Q: How can an antibody grip a site that mixes exposed leucines with acidic and polar groups?

A: It has to cover the greasy side chains while giving partners to the polar groups it buries. That is the problem on this acyl-CoA thioesterase from Pseudomonadota. Every structure and outcome here is computed, not measured.

Q: The target sequence is: MKFDWPVQVYWEDTDAGGVVYHSQYLNFMERARTEFLRSLGLMQTALRDDLGVLFVVRNIQIRFKKPANFDDALNVNTQLLKVGRSLLEFEQNIYRGDEHLIAAKVDVVCIGADSFKPVSIPSQMMSLLTL

The starting antibody Fv is: VH: EVQLVESGGDLVKPGGSLKLSCAASRFLSNSLYASWVRQTPDKRLEWVATIYNNGINKYYPDSVKGRFTISRDNAKNTLYLQMSSLRSEDTAMYYCARPRNFALAYWGQGTSVTVSS VL: DVVMTQTPLSLPVSLGDQASISCRSSQSVQNLDGVNMLHWYLQKPGQSPKVLMYKATNRFSGVSDRFSGSGSGTDFTLKISRVEAEDLGVYFCSQTLGNPITFGAGTKLELK

Here is the predicted structure of the unmutated complex.
């Protein structure tokens, strides 16, 4: 399943020369993952309140291929690669037009909202993740 | 505070149709799912429908599958239950409910449906 | 379907008594993480059901600490340490592990 989320680069995202900070790509990718899950009906507040679970990032592998600049219109492509017992594996790629700027693999883990320890992805969520 | 108010319960003849509504005081989209549960005259509770907040994933027990349709209107913050081919065993108080911590934590006051000749 | 069996169906008490209500499921309601997907409700006369306990042992906000839940797998108990008038009504257990969601038949807590 593929999901595209548009991002406009603002000055606040860049250094004095208008080049996007490396850490800012993590924020763009997080927004895209949030909107991917929202499009499936999986809002983090609903998961916490209804099911007592949260998703947190366990691991990010990221390759910075080319920089983004102020005023660039970016597309953050998000693909859910694997649904494990407690784990979601995402592939995320950031483009400017056809130009590939960022390649990443992001692992998020389902945790208990009270315990902060890994838990199984609830069956109520699994029905929304399998399309 | 979460409040749920059911309406639309009535006396209907067997084979008839009825549409129930549930008005929520807060956005339905803030809950992962919402459900209808009925209480029959013998006081037993029976789950009858669930809809997820994507509006697509809908689930029913065999006792009502094919006769009942759950739906939602997020703009009106309202949950619906369309009932058709009603039978005497569908006579019940119908509640809408929303979850918290896996439990159906918020219930409305109910709306009464009687199916009788 | 997971069948939920409550005992007793009627529990006459005097105010101040300790009360104990049993709920048994036809199969385990424990999920893969060992969490018991078992919940308790109280329906007072003329009212809709209200949640008391979730995941067997956890009280919902505003529920008196006189209520406690215990058990695991297939056997669960709700205890009331000192029954008060506001505790009277019908208690239901419910499981949310399997589909369909199922409820016990209820236990009526009533004065002798």
């Amino acid at each position: 399943m593929k999901f595209d989320w548009p991002v406009q680069v603002y000055w606040e995202d860049t250094d004095a020369g208008g080049v996007v900070y490396h850490s800012q790509y993590l924020n763009f990718m997080e927004r895209a993952r949030t909107e991917f899950l929202r499009s499936l009906g999986l809002m983090q507040t609903a998961l916490r309140d209804d099911l007592g679970v949260l998703f947190v990032v366990r691991n990010i592998q990221i390759r910075f291929k080319k920089p983004a600049n102020f005023d660039d219109a970016l597309n953050v492509n998000t693909q859910l690669l694997k649904v494990g017992r407690s784990l979601l594996e995402f592939e995320q790629n950031i483009y400017r037009g056809d130009e590939h700027l960022i390649a990443a693999k992001v692992d998020v883990v389902c945790i208990g909202a009270d315990s902060f320890k890994p838990v199984s992805i609830p069956s109520q969520m699994m029905s929304l993740l399998t399309l | 505070e979460v409040q749920l108010v059911e309406s639309g319960g009535d006396l209907v003849k067997p084979g008839g149709s009825l549409k129930l509504s549930c008005a929520a005081s807060r956005f339905l989209s803030n809950s992962l799912y919402a459900s209808w549960v009925r209480q029959t005259p013998d006081k037993r509770l029976e789950w009858v429908a669930t809809i997820y907040n994507n509006g697509i994933n809908k689930y029913y027990p065999d006792s009502v599958k094919g006769r009942f349709t759950i739906s939602r209107d997020n703009a009106k913050n309202t949950l619906y239950l369309q009932m058709s081919s009603l039978r005497s065993e569908d006579t019940a108080m119908y509640y809408c409910a929303r979850p918290r911590n896996f439990a159906l934590a918020y219930w409305g006051q109910g709306t009464s449906v009687t199916v009788s000749s | 379907d997971v069948v939920m069996t409550q005992t007793p169906l009627s529990l006459p008490v005097s105010l101040g008594d300790q009360a104990s209500i049993s709920c048994r499921s036809s199969q385990s309601v424990q999920n893969l993480d060992g969490v018991n997907m078992l919940h308790w409700y109280l329906q007072k006369p003329g009212q809709s059901p209200k949640v008391l306990m979730y995941k067997a042992t956890n009280r919902f906000s505003g529920v008196s600490d006189r209520f406690s839940g215990s058990g695991s797998g297939t056997d669960f108990t709700l205890k009331i340490s000192r029954v008060e008038a506001e505790d009277l009504g019908v208690y239901f257990c419910s499981q949310t592990l399997g589909n369909p969601i199922t409820f016990g038949a209820g236990t009526k807590l009533e004065l002798k």

How are residues named?

A: Numbering is sequential along each chain. HC and LC mark the antibody's heavy and light chains; unmarked residues are the target's.

Q: HC N53 hydrogen-bonds to the G41 backbone, and HC N57 rests on L128. Does HC N53Q/N57M reduce predicted binding?

A: Yes, it reduces it, so the starting design stays. No reliable pose emerges, and either substitution could be responsible.

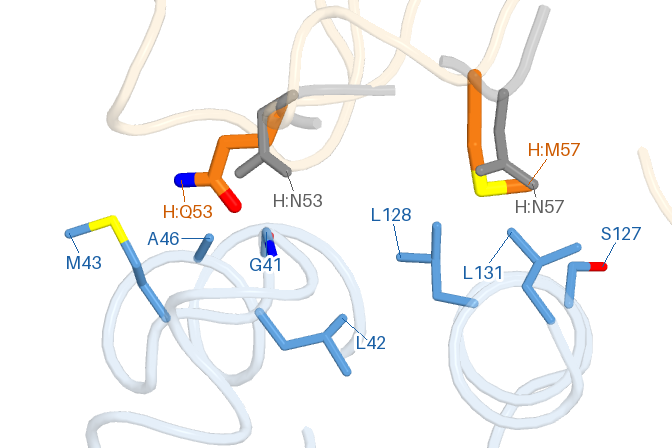
HC N53Q/N57M near G41, M43 and L128, with old side chains gray, new ones orange and target residues blue. These views use one predicted model apiece and draw its polar contacts as dashes; some don't hold up in repeat predictions, and the text doesn't count them.

Q: The LC L32 backbone hydrogen-bonds to R85. LC D33 salt-bridges R85, lies against V119 and hydrogen-bonds to S120. How would LC L32E/D33N change engagement?

A: It strengthens predicted engagement, making this the running best. LC E32 leans on S120, while LC N33 keeps V119 and a bond to the S120 backbone. The R85 links disappear, as does HC F102's contact with P122, so the contacts don't explain the gain.

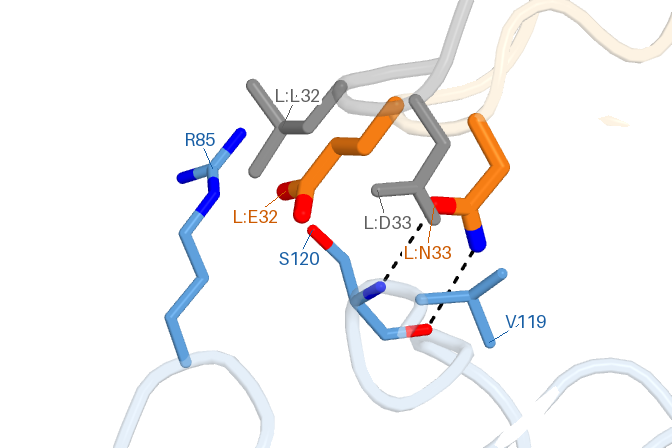
LC L32E/D33N beside R85, V119 and S120.

Q: HC Y33 has no steady contact. HC F102 sits on L51 and bonds backbone to backbone with D50. Is HC Y33F/F102Y a poorer binder than the running best?

A: No, it is predicted to be better and is kept. HC F33 grazes D50. HC Y102 retains both contacts and adds a hydrogen bond to the L51 backbone, plausibly through its hydroxyl. Either substitution may contribute.

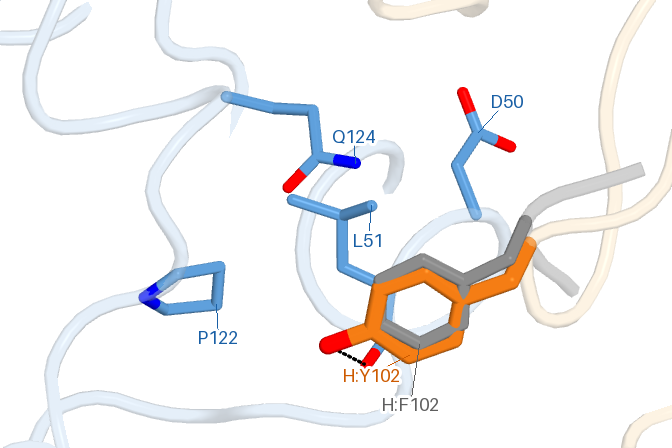
HC F102Y among D50, L51, P122 and Q124.

Q: HC S31 only brushes A46 and D50. Would HC S31K disrupt binding?

A: No, it enhances predicted binding and carries forward. The lysine salt-bridges D50, and HC N53 gains contact with M43. A long, positive side chain probably reaches a carboxylate that serine could hardly engage.

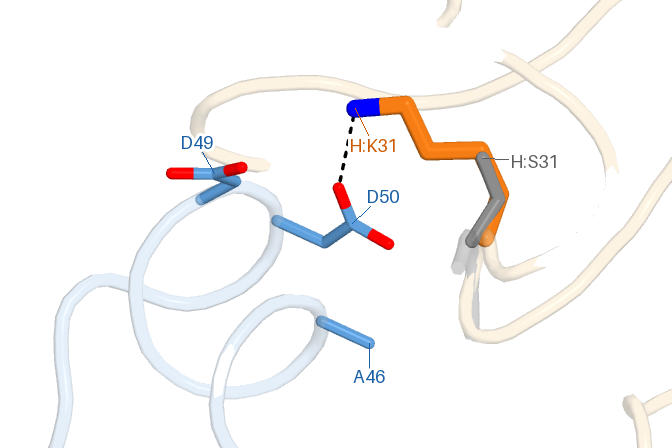
HC S31K near A46, D49 and D50.

Q: LC P100 makes no lasting target contact. How would binding shift with LC P100D?

A: The prediction hardly shifts, and the running best stands. Aspartate also stays clear of the target, which may explain the tolerance.

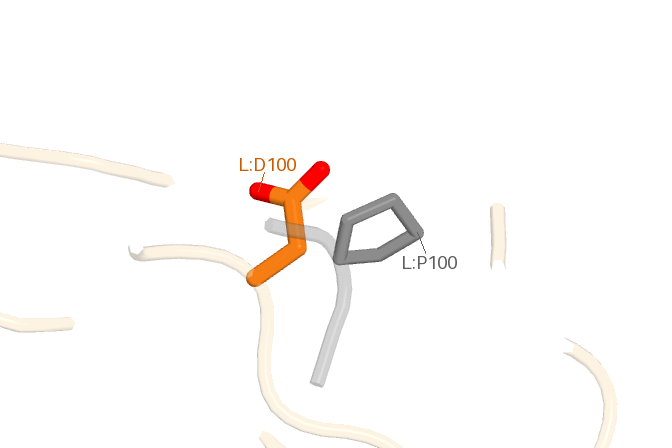
LC P100D, with no target residue close enough to draw.

Q: HC N53 lies against M43, and LC T96 skims Q124. Is HC N53G/LC T96S beneficial, detrimental or neutral?

A: Strongly detrimental in the prediction, so it is dropped. The pose becomes uncertain. Glycine removes a side chain and may loosen the loop, but this pair cannot assign blame.

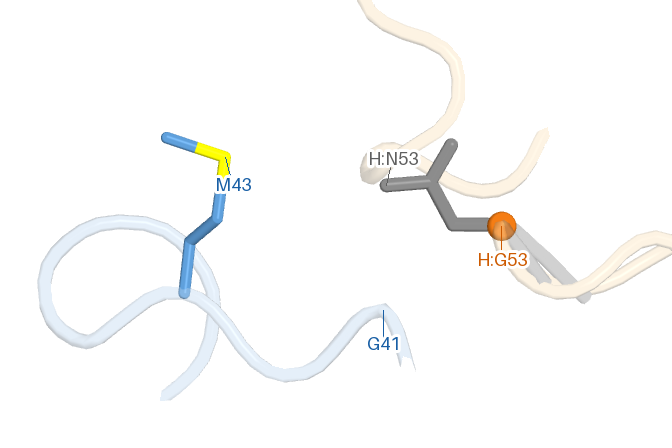
HC N53G near G41 and M43.

Q: HC Y52 covers Q124 and L128, and LC E32 touches S120. Does HC Y52Q/LC E32N reduce binding?

A: Yes, predicted binding falls sharply, and the mutant is discarded. It has no dependable pose. Losing the ring over L128 is a plausible cause, though the LC substitution may matter too.

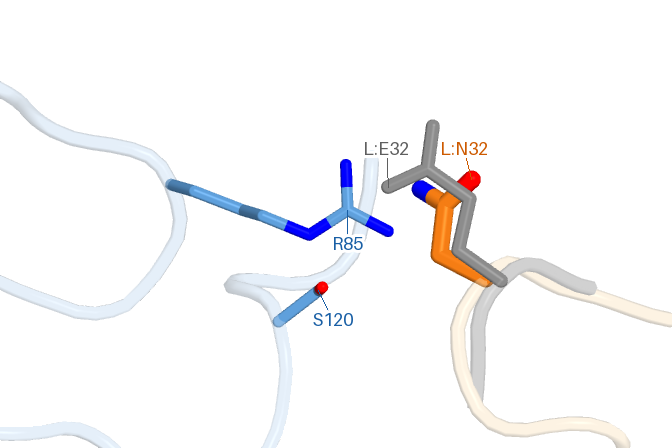
LC E32N near R85 and S120, with the mutant laid onto the earlier design's pose.

Q: HC N54 grazes L40, G41 and L128, while HC R100 grazes D49 and D50. How would HC N54M/R100K change engagement?

A: It greatly weakens predicted engagement and is set aside. The antibody cannot be placed with confidence. Such light contacts explain little; either original residue might support its loop's shape.

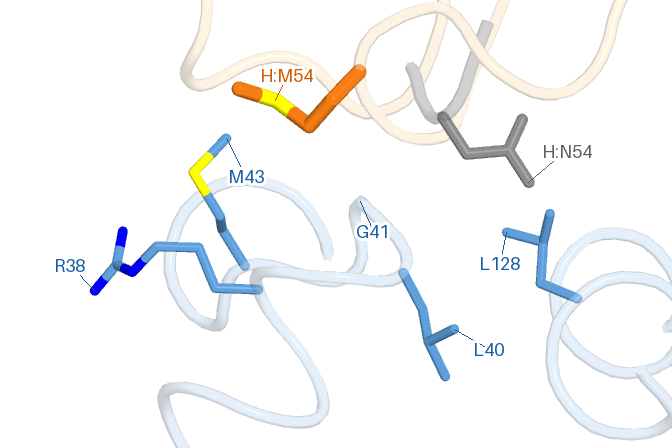
HC N54M near L40, G41 and L128.

Q: HC Y102 rests on L51 and hydrogen-bonds to the D50 and L51 backbones. Is HC Y102R a poorer binder?

A: Yes, far poorer by prediction, so tyrosine stays. No convincing pose remains. Despite the acids nearby, this spot probably suits a ring against leucine better than a flexible, charged chain.

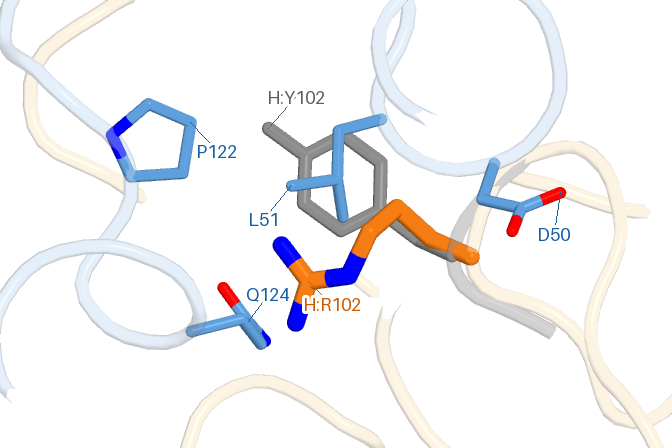
HC Y102R among D50, L51, P122 and Q124, with the mutant laid onto the earlier design's pose.

Q: Neither LC M37 nor LC P100 steadily touches the target. Would LC M37L/P100D disrupt binding?

A: No, it enhances predicted binding, and both are kept. Neither new residue makes steady contact, while HC N53 loses its packing on M43 and HC Y102 its bond to the L51 backbone. Since LC P100D alone was neutral, LC M37L or the pairing probably helps indirectly, perhaps by settling the loops.

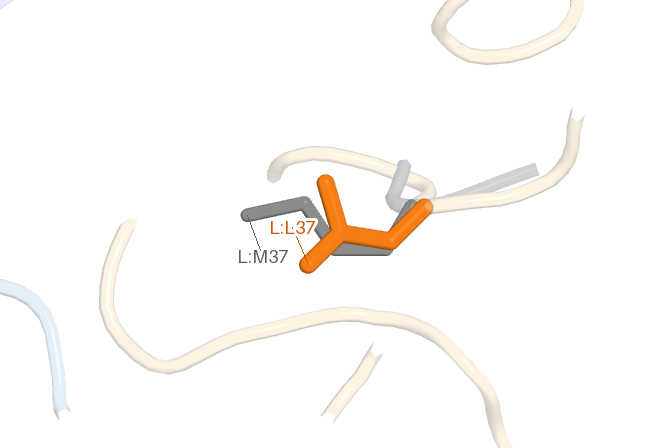
LC M37L, with no target residue near enough to show.

Q: HC K31 salt-bridges D50. HC L32 nestles against D50 and L51, its backbone bonding to D50. How would binding shift with HC K31R/L32K?

A: It would likely weaken a great deal, so neither is adopted. The modelled pose is unreliable. Arginine preserves the charge, so placing lysine against L51 is the likelier problem, though it isn't tested alone.

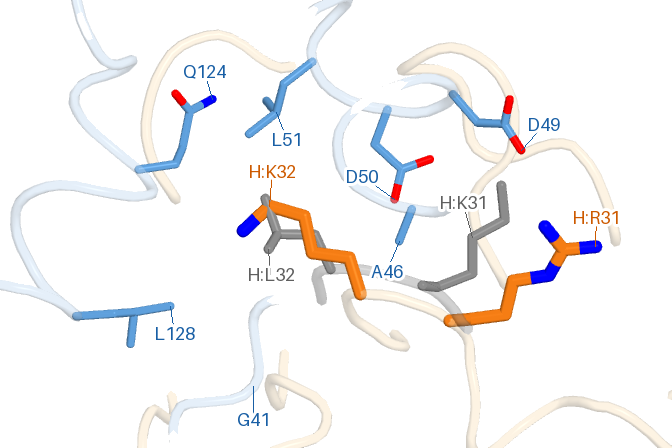
HC K31R/L32K near D49, D50 and L51.

Q: HC Y102 holds L51 and the D50 backbone, and the LC L97 backbone bonds to Q124. Which label fits HC Y102D/LC L97Y: beneficial, detrimental or neutral?

A: Severely detrimental, as computed, and it is dropped. HC D102 keeps both contacts, but LC Y97 lets go of Q124, and LC E32 loses P122 and its bond to the S123 backbone. Those losses may hurt, as may trading a ring for an acid near D50.

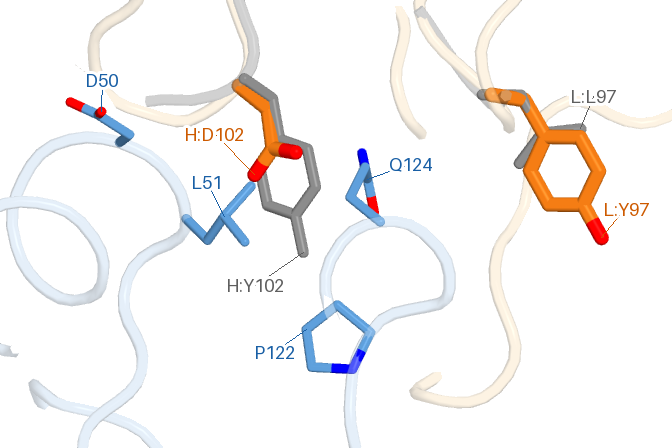
HC Y102D/LC L97Y near D50, L51, P122 and Q124.

Q: With HC Y102 on D50 and L51, and LC G98 skimming Q124, does HC Y102P/LC G98T reduce binding?

A: Yes, predicted binding drops steeply, and the running best stands. Proline still touches L51 but loses the D50 bond, probably because it lacks a backbone NH. LC T98 grazes S123. LC E32 trades P122 and S123 for bonds to R85 and S120, and LC L97 bonds to S123, evidently without compensating.

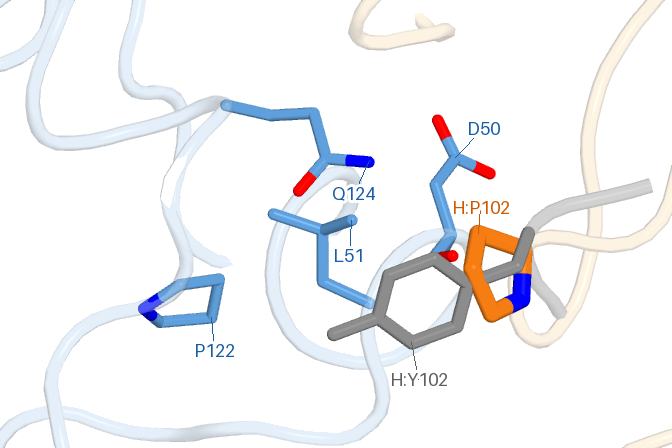
HC Y102P among D50, L51, P122 and Q124.

Q: HC N30 brushes M43 and A46, and HC Y102 has the same hold on D50 and L51. How would HC N30S/Y102T change engagement?

A: It weakens predicted engagement greatly and is not kept. Both positions retain their contacts, and HC N53 even bonds to the G41 backbone, so the contacts give no explanation. The missing ring is a suspect, though HC N30S could share the blame.

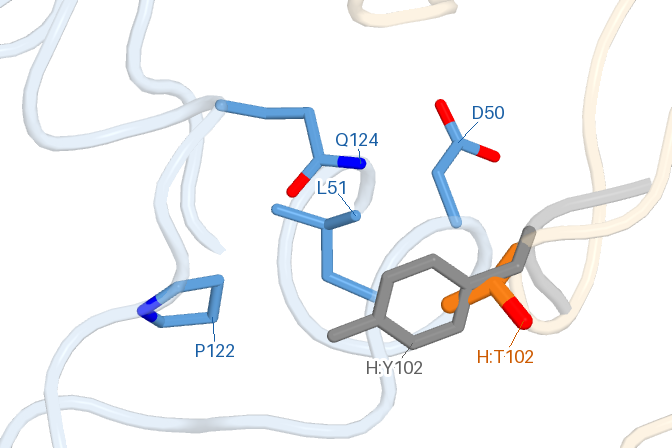
HC Y102T beside D50, L51, P122 and Q124.

Q: HC N53 now only skims G41 and M43. Is HC N53K a poorer binder?

A: No, it is predicted to be better and becomes the running best. Lysine settles against G41 without a salt bridge. Its reach may help, but length alone is a doubtful explanation, since the earlier mutant carrying glutamine here fared worse.

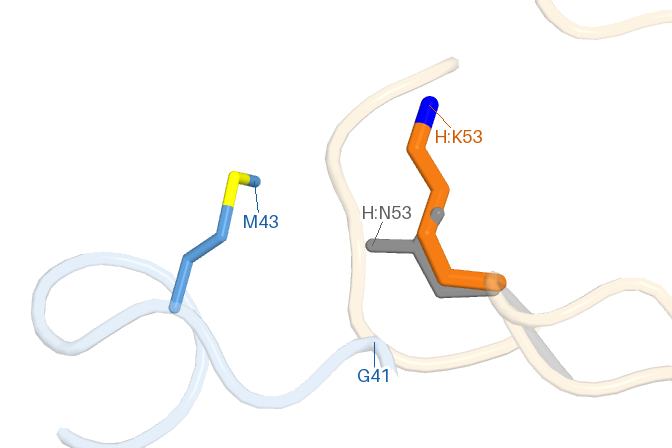
HC N53K near G41 and M43.

Q: The backbones of LC T96 and LC G98 both hydrogen-bond to Q124. Would LC T96S/G98L disrupt binding?

A: No, predicted binding looks undisturbed, and the running best stays. LC S96 keeps its bond, while LC L98 only brushes S123 and Q124. Serine's tolerance here suggests that HC N53G drove the loss in their earlier pairing.

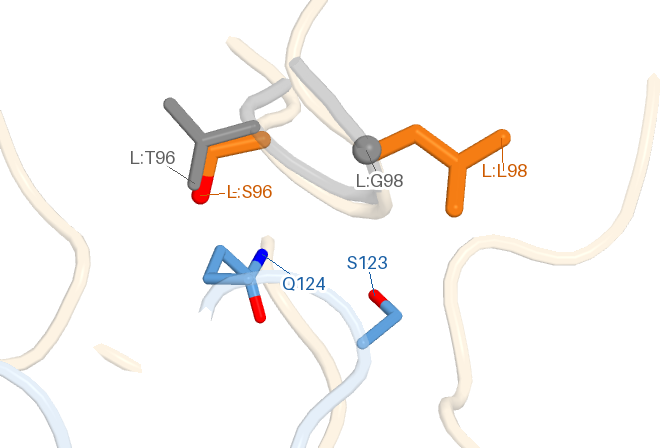
LC T96S/G98L beside S123 and Q124.

Q: Which design is best overall?

A: The one carrying HC S31K/Y33F/N53K/F102Y and LC L32E/D33N/M37L/P100D. It has a confident modelled interface and is predicted to bind far better than the start.

Its sequence is: VH: EVQLVESGGDLVKPGGSLKLSCAASRFLSNKLFASWVRQTPDKRLEWVATIYKNGINKYYPDSVKGRFTISRDNAKNTLYLQMSSLRSEDTAMYYCARPRNYALAYWGQGTSVTVSS VL: DVVMTQTPLSLPVSLGDQASISCRSSQSVQNENGVNLLHWYLQKPGQSPKVLMYKATNRFSGVSDRFSGSGSGTDFTLKISRVEAEDLGVYFCSQTLGNDITFGAGTKLELK

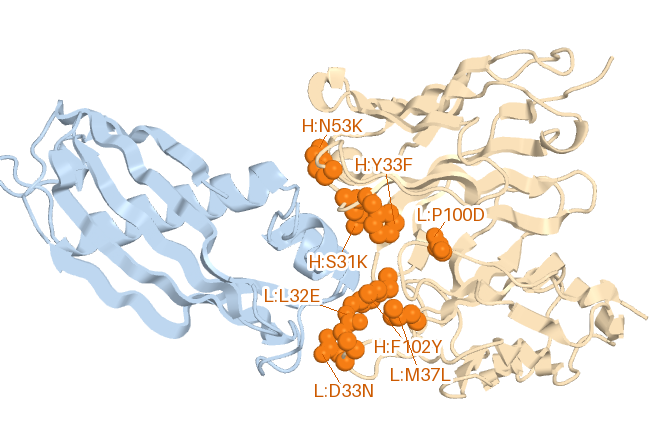
The final complex, with the target pale blue, the binder pale orange and side chains that differ from the start as orange spheres.

Q: What does this target want from a binder?

A: The predictions favor surrounding D50 and L51, with lysine at HC 31 for the salt bridge, leucine at HC 32 and an aromatic ring at HC 102. HC P99 also rests on D50, and the HC N101 and HC Y102 backbones bond to the target's main chain there. HC Y52 and HC N57 cover L128, and lysine at HC 53 suits G41. Polar LC E32 and LC N33 line the stretch from V119 to S123, while the backbone of LC 96 to 98 holds Q124. Away from the target, LC L37 is favored alongside LC D100.

The predictions argue against charged, small or proline replacements at HC 102. Less certainly, because these substitutions came in pairs, they disfavor a charge at HC 32, glycine at HC 53 and removing the ring at HC 52.